Nanobody design against an odorant binding protein

The target is an odorant binding protein from Ditrysia.

Target sequence: MTRQQLKNSGKLMKKSCMPKNDVTEDDVGQIEQGKFLENRNVMCYIACIYTMTQVVKNNKLSYDAVIKQVDVMFPAEMRDAVKAAATYCKDVAKKYKDLCEASYWTAKCMYDFDAVNFVFP

Starting nanobody, numbered sequentially along the chain rather than by an antibody scheme: QVQLQESGGGLVQAGGSLRLSCVASGRSISDDNMVWFRQAPGKERKFVAAILGSDPKYAESVKGRFTISRDNAKNTVHLQMNSLKPEDTAVYYCHSISKPLRESYWGKGTQVTVSS

Every structure and outcome here comes from computer prediction, not from measurements at the bench.

Mutant 1. What happens when the binder's CDR1 takes two swaps, N33F and V35L? Prediction: The pair is expected to hurt badly. In the parent sequence, N33 hydrogen-bonds to the backbone of target D112 and F113, while V35 rests against F113. The mutant has no reliable docked position. Phenylalanine cannot form those side-chain hydrogen bonds, and both swaps add bulk, so crowding is plausible, though neither can be blamed alone. The parent is retained.

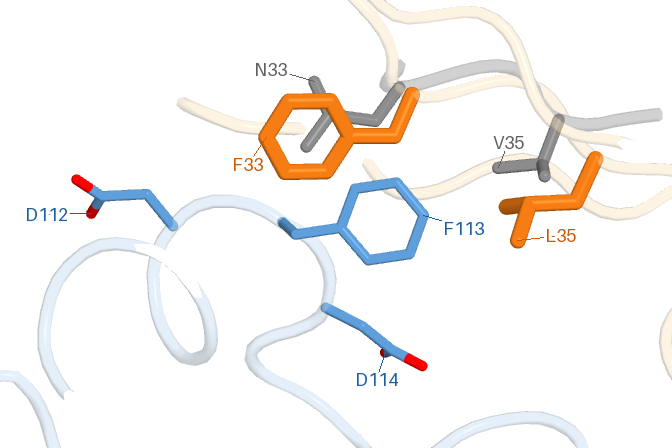
N33F and V35L near target D112, F113 and D114, with old side chains in gray, new ones in orange and target residues in blue. In every panel, a dashed line is a polar contact in that particular model; the description keeps to bonds found in a majority of the models.

Mutant 2. How does the binder fare with D55E in CDR2? Prediction: This swap is expected to hurt. D55 only grazes target Y88, and E55 makes no consistent contact with the target. Glutamate keeps the negative charge but holds it one carbon farther out. So faint a contact does little to explain the decline, and the parent keeps D55.

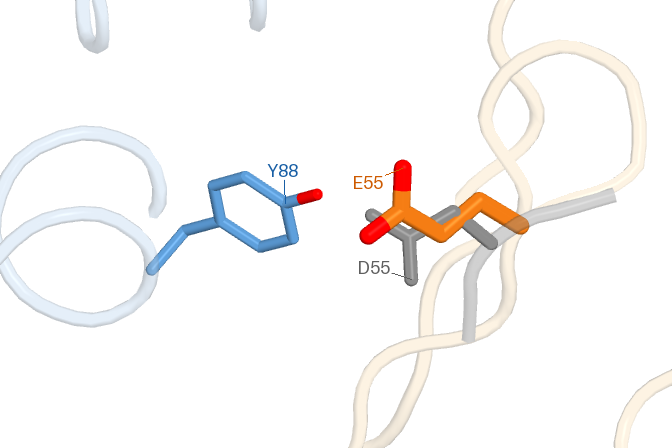
D55E beside target Y88.

Mutant 3. What does R102W do in the binder's CDR3? Prediction: It is expected to hurt severely. R102 donates a hydrogen bond to the backbone of target A115, and with tryptophan the complex cannot be modelled with confidence. A rigid, uncharged ring system is probably a poor substitute for arginine's long reach and multiple hydrogen-bond donors. R102 stays.

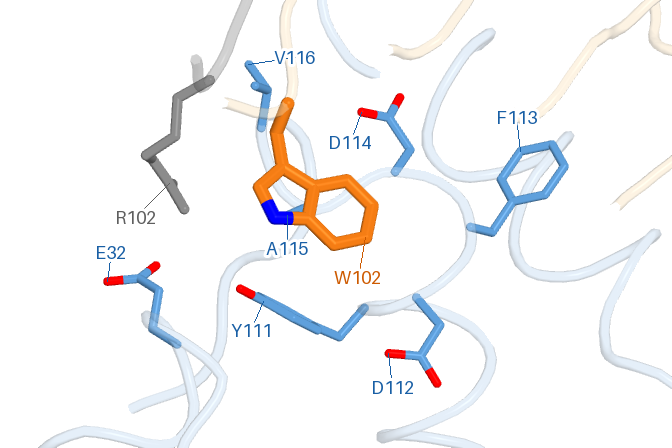
R102W with target E32 and the stretch from Y111 to V116.

Mutant 4. What follows from combining N33S in the binder's CDR1 with I97L in CDR3? Prediction: Together they are expected to hurt a great deal. The parent's N33 bonds to the backbone of target D112 and F113, and its I97 lies against target D114. No dependable binding arrangement emerges for the mutant. Serine shortens a polar side chain and leucine moves a hydrophobic branch point, but this test cannot separate their effects. The pair is dropped.

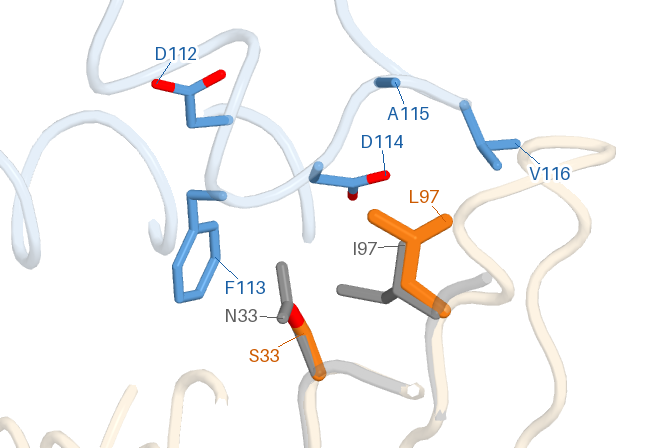
I97L and N33S overlaid on the parent's pose, with target residues D112 to V116.

Mutant 5. What is the effect of D55N in the binder's CDR2 together with E103K in CDR3? Prediction: These swaps are expected to help. Before and after, binder position 55 just brushes target Y88 and position 103 just brushes target V116, so direct contacts do not explain the gain. The pair removes two negative charges and adds a positive one, which may suit a site containing the target's acidic D112 and D114. Neither swap earns the credit alone, and both enter the parent sequence.

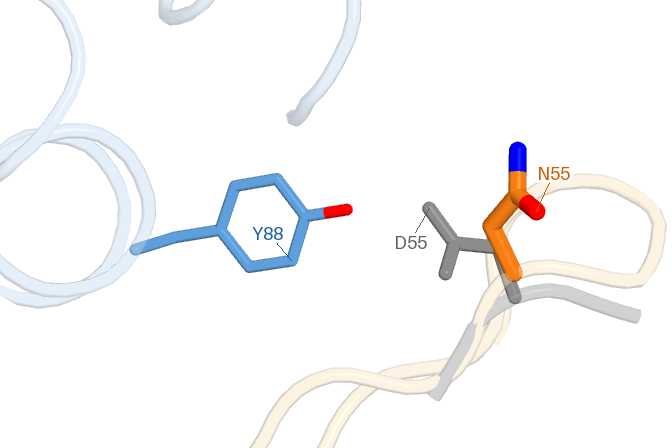
D55N beside target Y88.

Mutant 6. How does the binder respond to V35R in CDR1 plus K99V in CDR3? Prediction: The combination is expected to hurt heavily. In the parent, V35 sits against target F113, while K99 lies along target Y111 and forms a salt bridge with D112. The mutant's placement on the target is uncertain. Valine cannot keep the salt bridge, and arginine brings a long, charged side chain to a hydrophobic contact, so either could be responsible. Neither is kept.

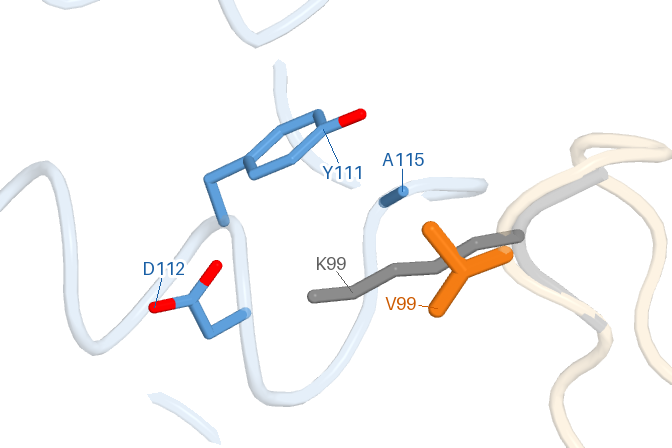
K99V overlaid on the parent's pose, with target Y111, D112 and A115.

Mutant 7. What comes of K57V in the binder's CDR2? Prediction: Expect this swap to hurt considerably. K57 both lies against target Y88 and hydrogen-bonds to its backbone, whereas the valine mutant finds no convincing docked position. Lysine offers a long hydrocarbon stem for the ring and an amine for the backbone. Valine probably lacks the reach for the first job and has no side-chain donor for the second. The parent keeps K57.

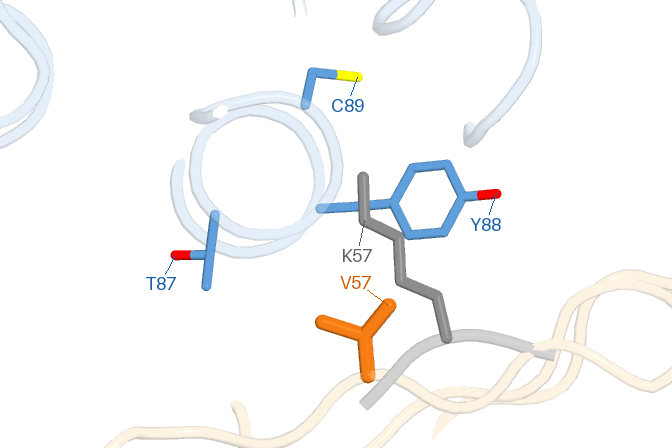
K57V with target T87, Y88 and C89.

Mutant 8. What does L52N in the binder's CDR2 do to the complex? Prediction: It is expected to hurt sharply. L52 nestles against two aromatic target residues, Y88 and F113, and the asparagine version cannot be placed reliably. The two side chains are similar in shape, which suggests that the trouble lies in putting a polar amide against a hydrophobic patch. The swap is discarded.

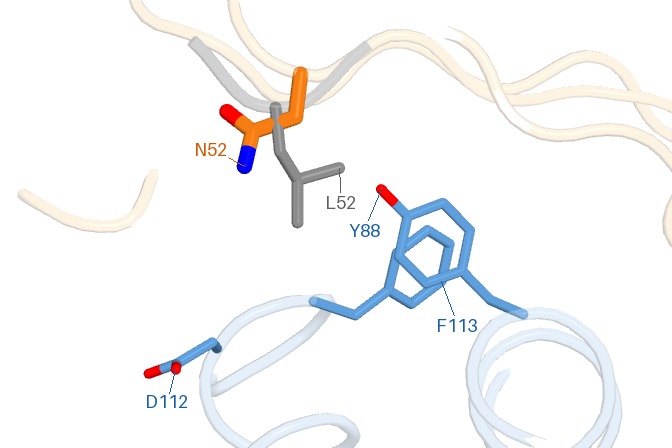
L52N with target Y88, D112 and F113.

Mutant 9. How do A50L and L52Y, both in the binder's CDR2, work together? Prediction: They are expected to hurt substantially. A50 and L52 each contact target Y88 and F113 in the parent, but the mutant yields no trustworthy complex. Enlarging two side chains that face the same rings may overfill the space, although the share of each swap is unknown. The parent sequence is unchanged.

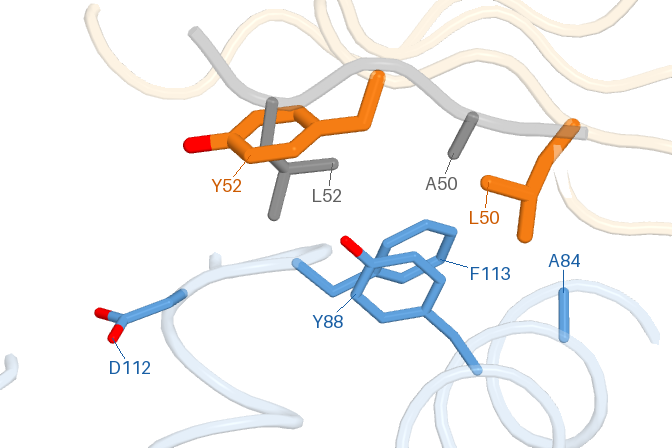
A50L and L52Y with target A84, Y88, D112 and F113.

Mutant 10. What happens with L52M in the binder's CDR2? Prediction: This swap is expected to help. Where leucine contacts target Y88 and F113, methionine contacts Y88 and D112. Elsewhere, binder F37 comes to rest on target D80 and the backbone of binder N55 gains a hydrogen bond to Y88, while binder F47 loses touch with Y88. Methionine is hydrophobic but unbranched and flexible, which may let the surfaces settle together more comfortably. M52 joins the parent sequence.

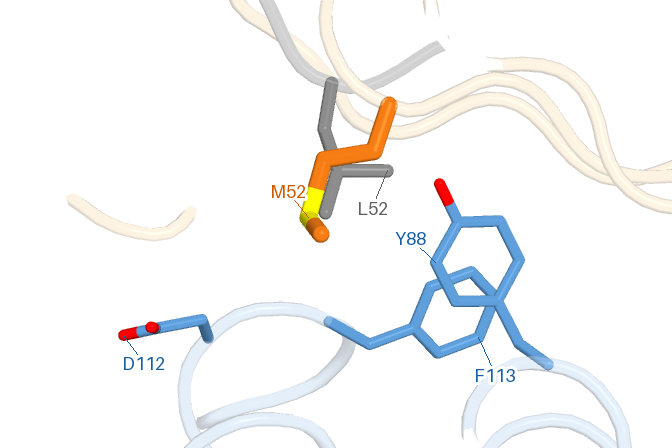
L52M with target Y88, D112 and F113.

Mutant 11. What is the result of K103Q in the binder's CDR3? Prediction: Glutamine here is expected to hurt. Both side chains make only glancing contact with target V116. The neighboring binder R102, however, loses the hydrogen bonds it now makes to target Y111 and the backbone of target Q33. New contacts from binder R45 to target D80 and from binder K99 to target A115 apparently do not compensate. Lysine may act indirectly, through its charge or the shape of the loop, and it is retained.

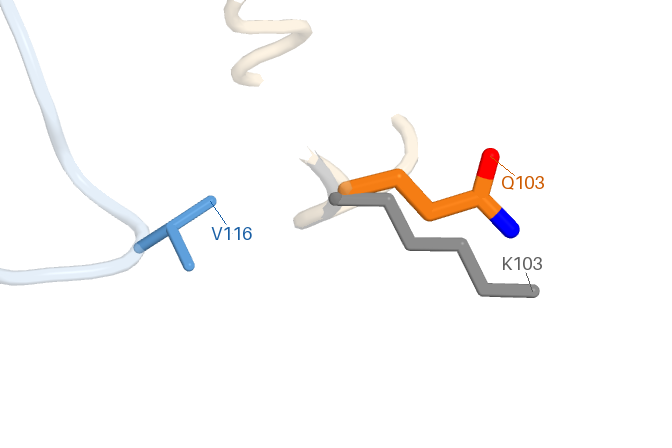
K103Q beside target V116.

Mutant 12. How does the binder do with M52S in CDR2 and R102I in CDR3? Prediction: These swaps are expected to hurt greatly. The parent's M52 lies against target Y88 and D112, and its R102 bonds to target Y111 and the Q33 backbone. The mutant's binding position is unresolved. Serine offers little hydrophobic surface and isoleucine has no side-chain donor, so the harm could come from either or both. Neither is carried forward.

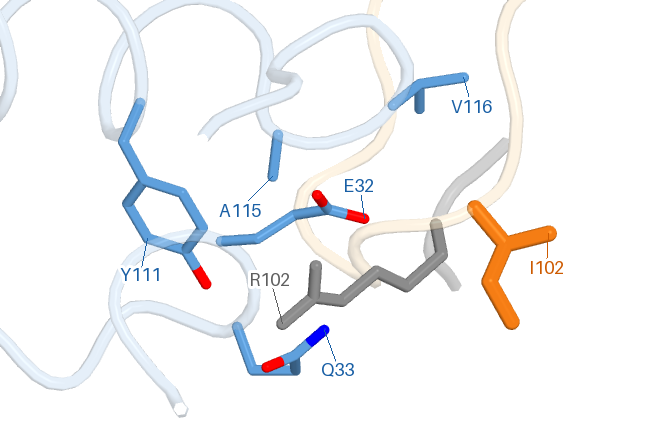
R102I overlaid on the parent's pose, with target E32, Q33, Y111, A115 and V116.

Mutant 13. What does S104G in the binder's CDR3 bring about? Prediction: It is expected to hurt markedly. Serine and glycine alike scarcely meet target V116, and the only loss elsewhere is the hydrogen bond from binder R102 to the target's Q33 backbone. These contacts do not account for so large an effect. Glycine's extra backbone freedom may loosen CDR3. S104 remains.

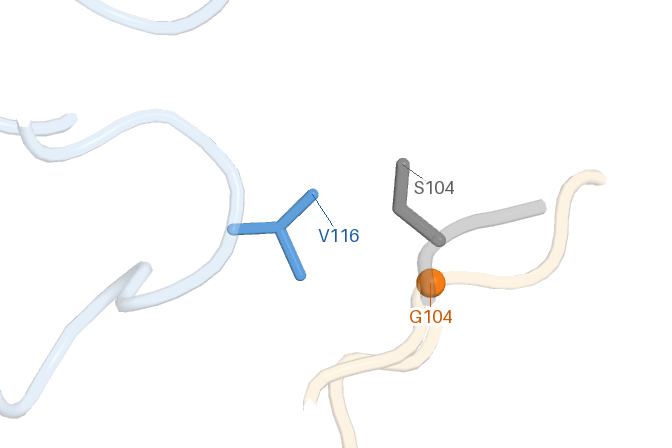
S104G beside target V116.

Mutant 14. What follows from N55M in the binder's CDR2? Prediction: The swap is expected to hurt badly. In the parent, N55 hydrogen-bonds to target Y88 through both its backbone and its side chain, whereas M55 hardly reaches that residue. Binder R102 also loses its bonds to target Q33 and Y111. Taken with D55E, this suggests that a short polar side chain suits the position better than a longer one. The parent keeps N55.

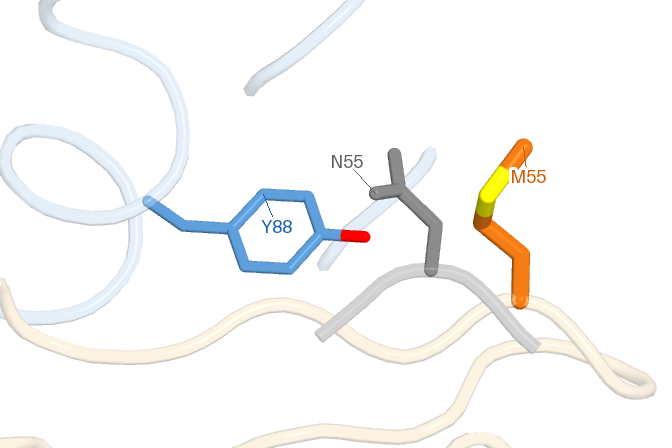
N55M beside target Y88.

Mutant 15. How does R102V in the binder's CDR3 turn out? Prediction: Valine is expected to hurt severely. Its side chain cannot reproduce arginine's hydrogen bonds to target Y111 and the Q33 backbone, and no credible docking results. Both a large and a small hydrophobic residue have now fared poorly here as single swaps, pointing to a need for arginine's donors or charge more than its bulk. R102 stays.

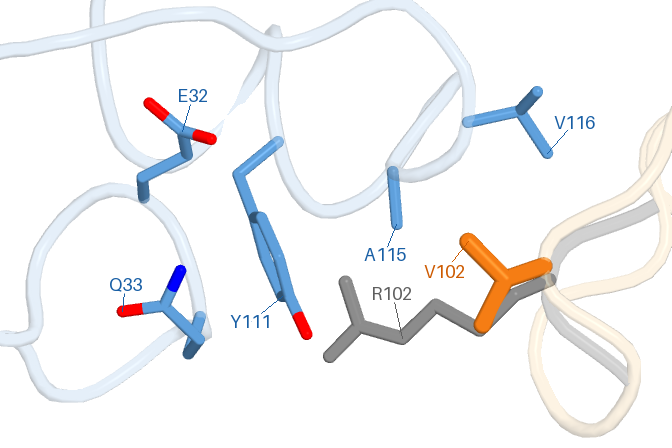
R102V overlaid on the parent's pose, with target E32, Q33, Y111, A115 and V116.

Mutant 16. What is the effect of M52R in the binder's CDR2? Prediction: Expect it to hurt a great deal. M52 sits firmly against target Y88 and D112, but R52 only skims Y88, D112 and F113, forming no salt bridge with the aspartate. Binder R45 gains contact with target D80, while binder R102 loses its bonds to target Q33 and Y111. As with asparagine, a polar group seems ill suited to this aromatic patch. M52 is kept.

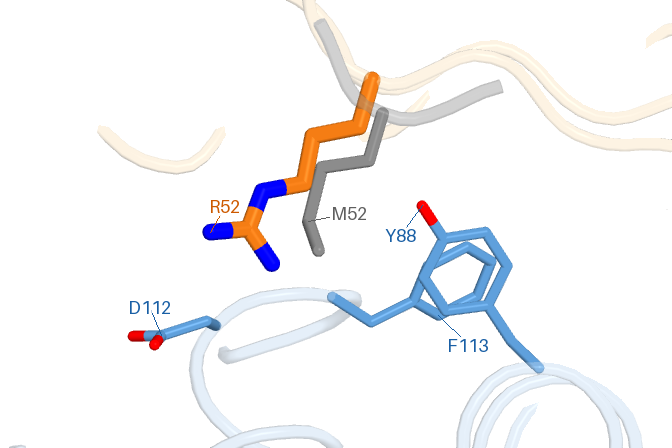
M52R with target Y88, D112 and F113.

Mutant 17. What does N33S in the binder's CDR1 do on its own? Prediction: It is expected to help. Serine keeps asparagine's contact with target F113 and the hydrogen bond to that residue's backbone. It gives up the bond to the target's D112 backbone, and binder R102 loses its bond to target Q33. The gain therefore is not explained by added contacts, though a smaller polar side chain may fit more easily. The result casts suspicion on I97L in mutant 4, but the parent has changed since then. S33 is adopted.

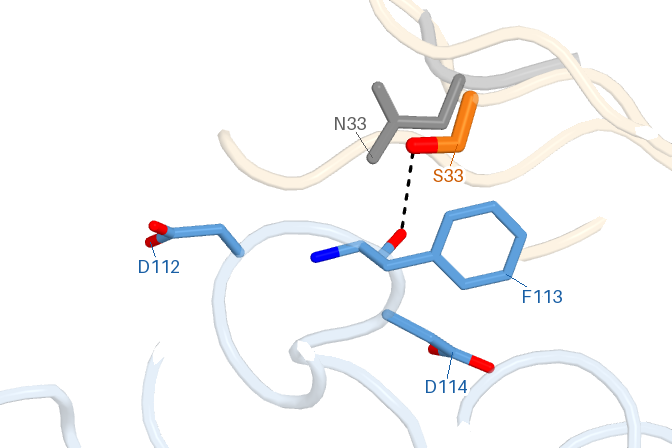
N33S with target D112, F113 and D114.

Mutant 18. What happens with S33R in the binder's CDR1? Prediction: Arginine is expected to hurt heavily. S33 tucks against target F113 and bonds to its backbone, while the mutant has no well-supported position on the target. Arginine can donate hydrogen bonds, so its size is a likelier problem, consistent with the poor showing of the mutant containing N33F. The parent keeps S33.

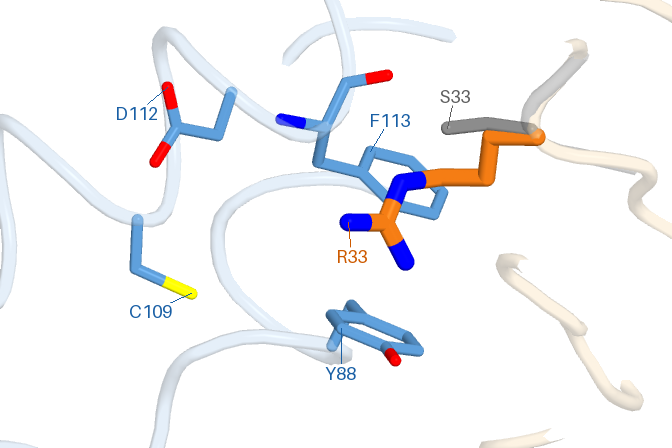
S33R overlaid on the parent's pose, with target Y88, C109, D112 and F113.

The best design overall is mutant 17, which carries N33S, L52M, D55N and E103K. It is predicted to be far better than the starting nanobody, and its interface is modelled with confidence.

Final sequence: QVQLQESGGGLVQAGGSLRLSCVASGRSISDDSMVWFRQAPGKERKFVAAIMGSNPKYAESVKGRFTISRDNAKNTVHLQMNSLKPEDTAVYYCHSISKPLRKSYWGKGTQVTVSS

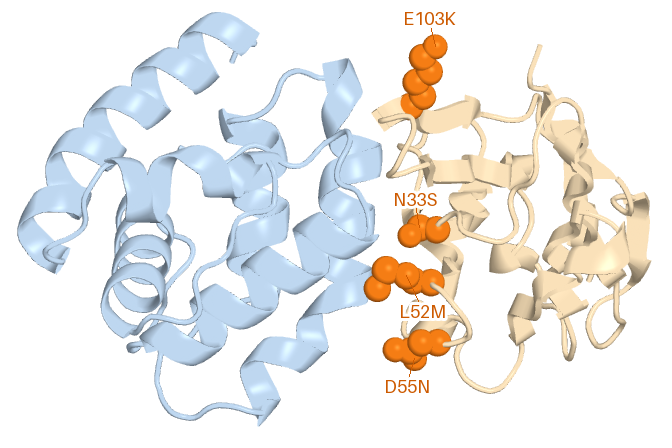
The whole final complex, with the target in pale blue, the binder in pale orange and the side chains that differ from the start as orange spheres.

What does this target want from a binder? The predictions favor compact or flexible side chains around the target's Y88 and F113. That means a small polar residue at binder position 33, with serine preferred, and a moderately sized hydrophobic one at 52, with methionine preferred. Binder V35 and A50 complete this patch, while N55 and K57 engage Y88.

Along the target's Y111 to V116, the predictions favor long, positively charged side chains: binder K99 forms a salt bridge with D112, and R102 hydrogen-bonds to Y111 and the A115 backbone. Binder I97 rests on D114, and K103 and S104 appear to matter indirectly. Positions 35, 50, 97 and 99 change only in paired swaps, so their individual needs are less certain.

The binder's framework adds modelled contacts that no swap tests. F37 lies on target D80 and A84, and F47 on target A84 and T87. Binder E44, R45 and E60 form salt bridges with target K83, D80 and K90, respectively, although E44 also sits near the like-charged target D71.

The predictions argue against bulky residues at binder position 33, polar or charged ones at 52, longer side chains at 55, valine at 57, hydrophobic replacements for R102, loss of the positive charge at 103 and glycine at 104.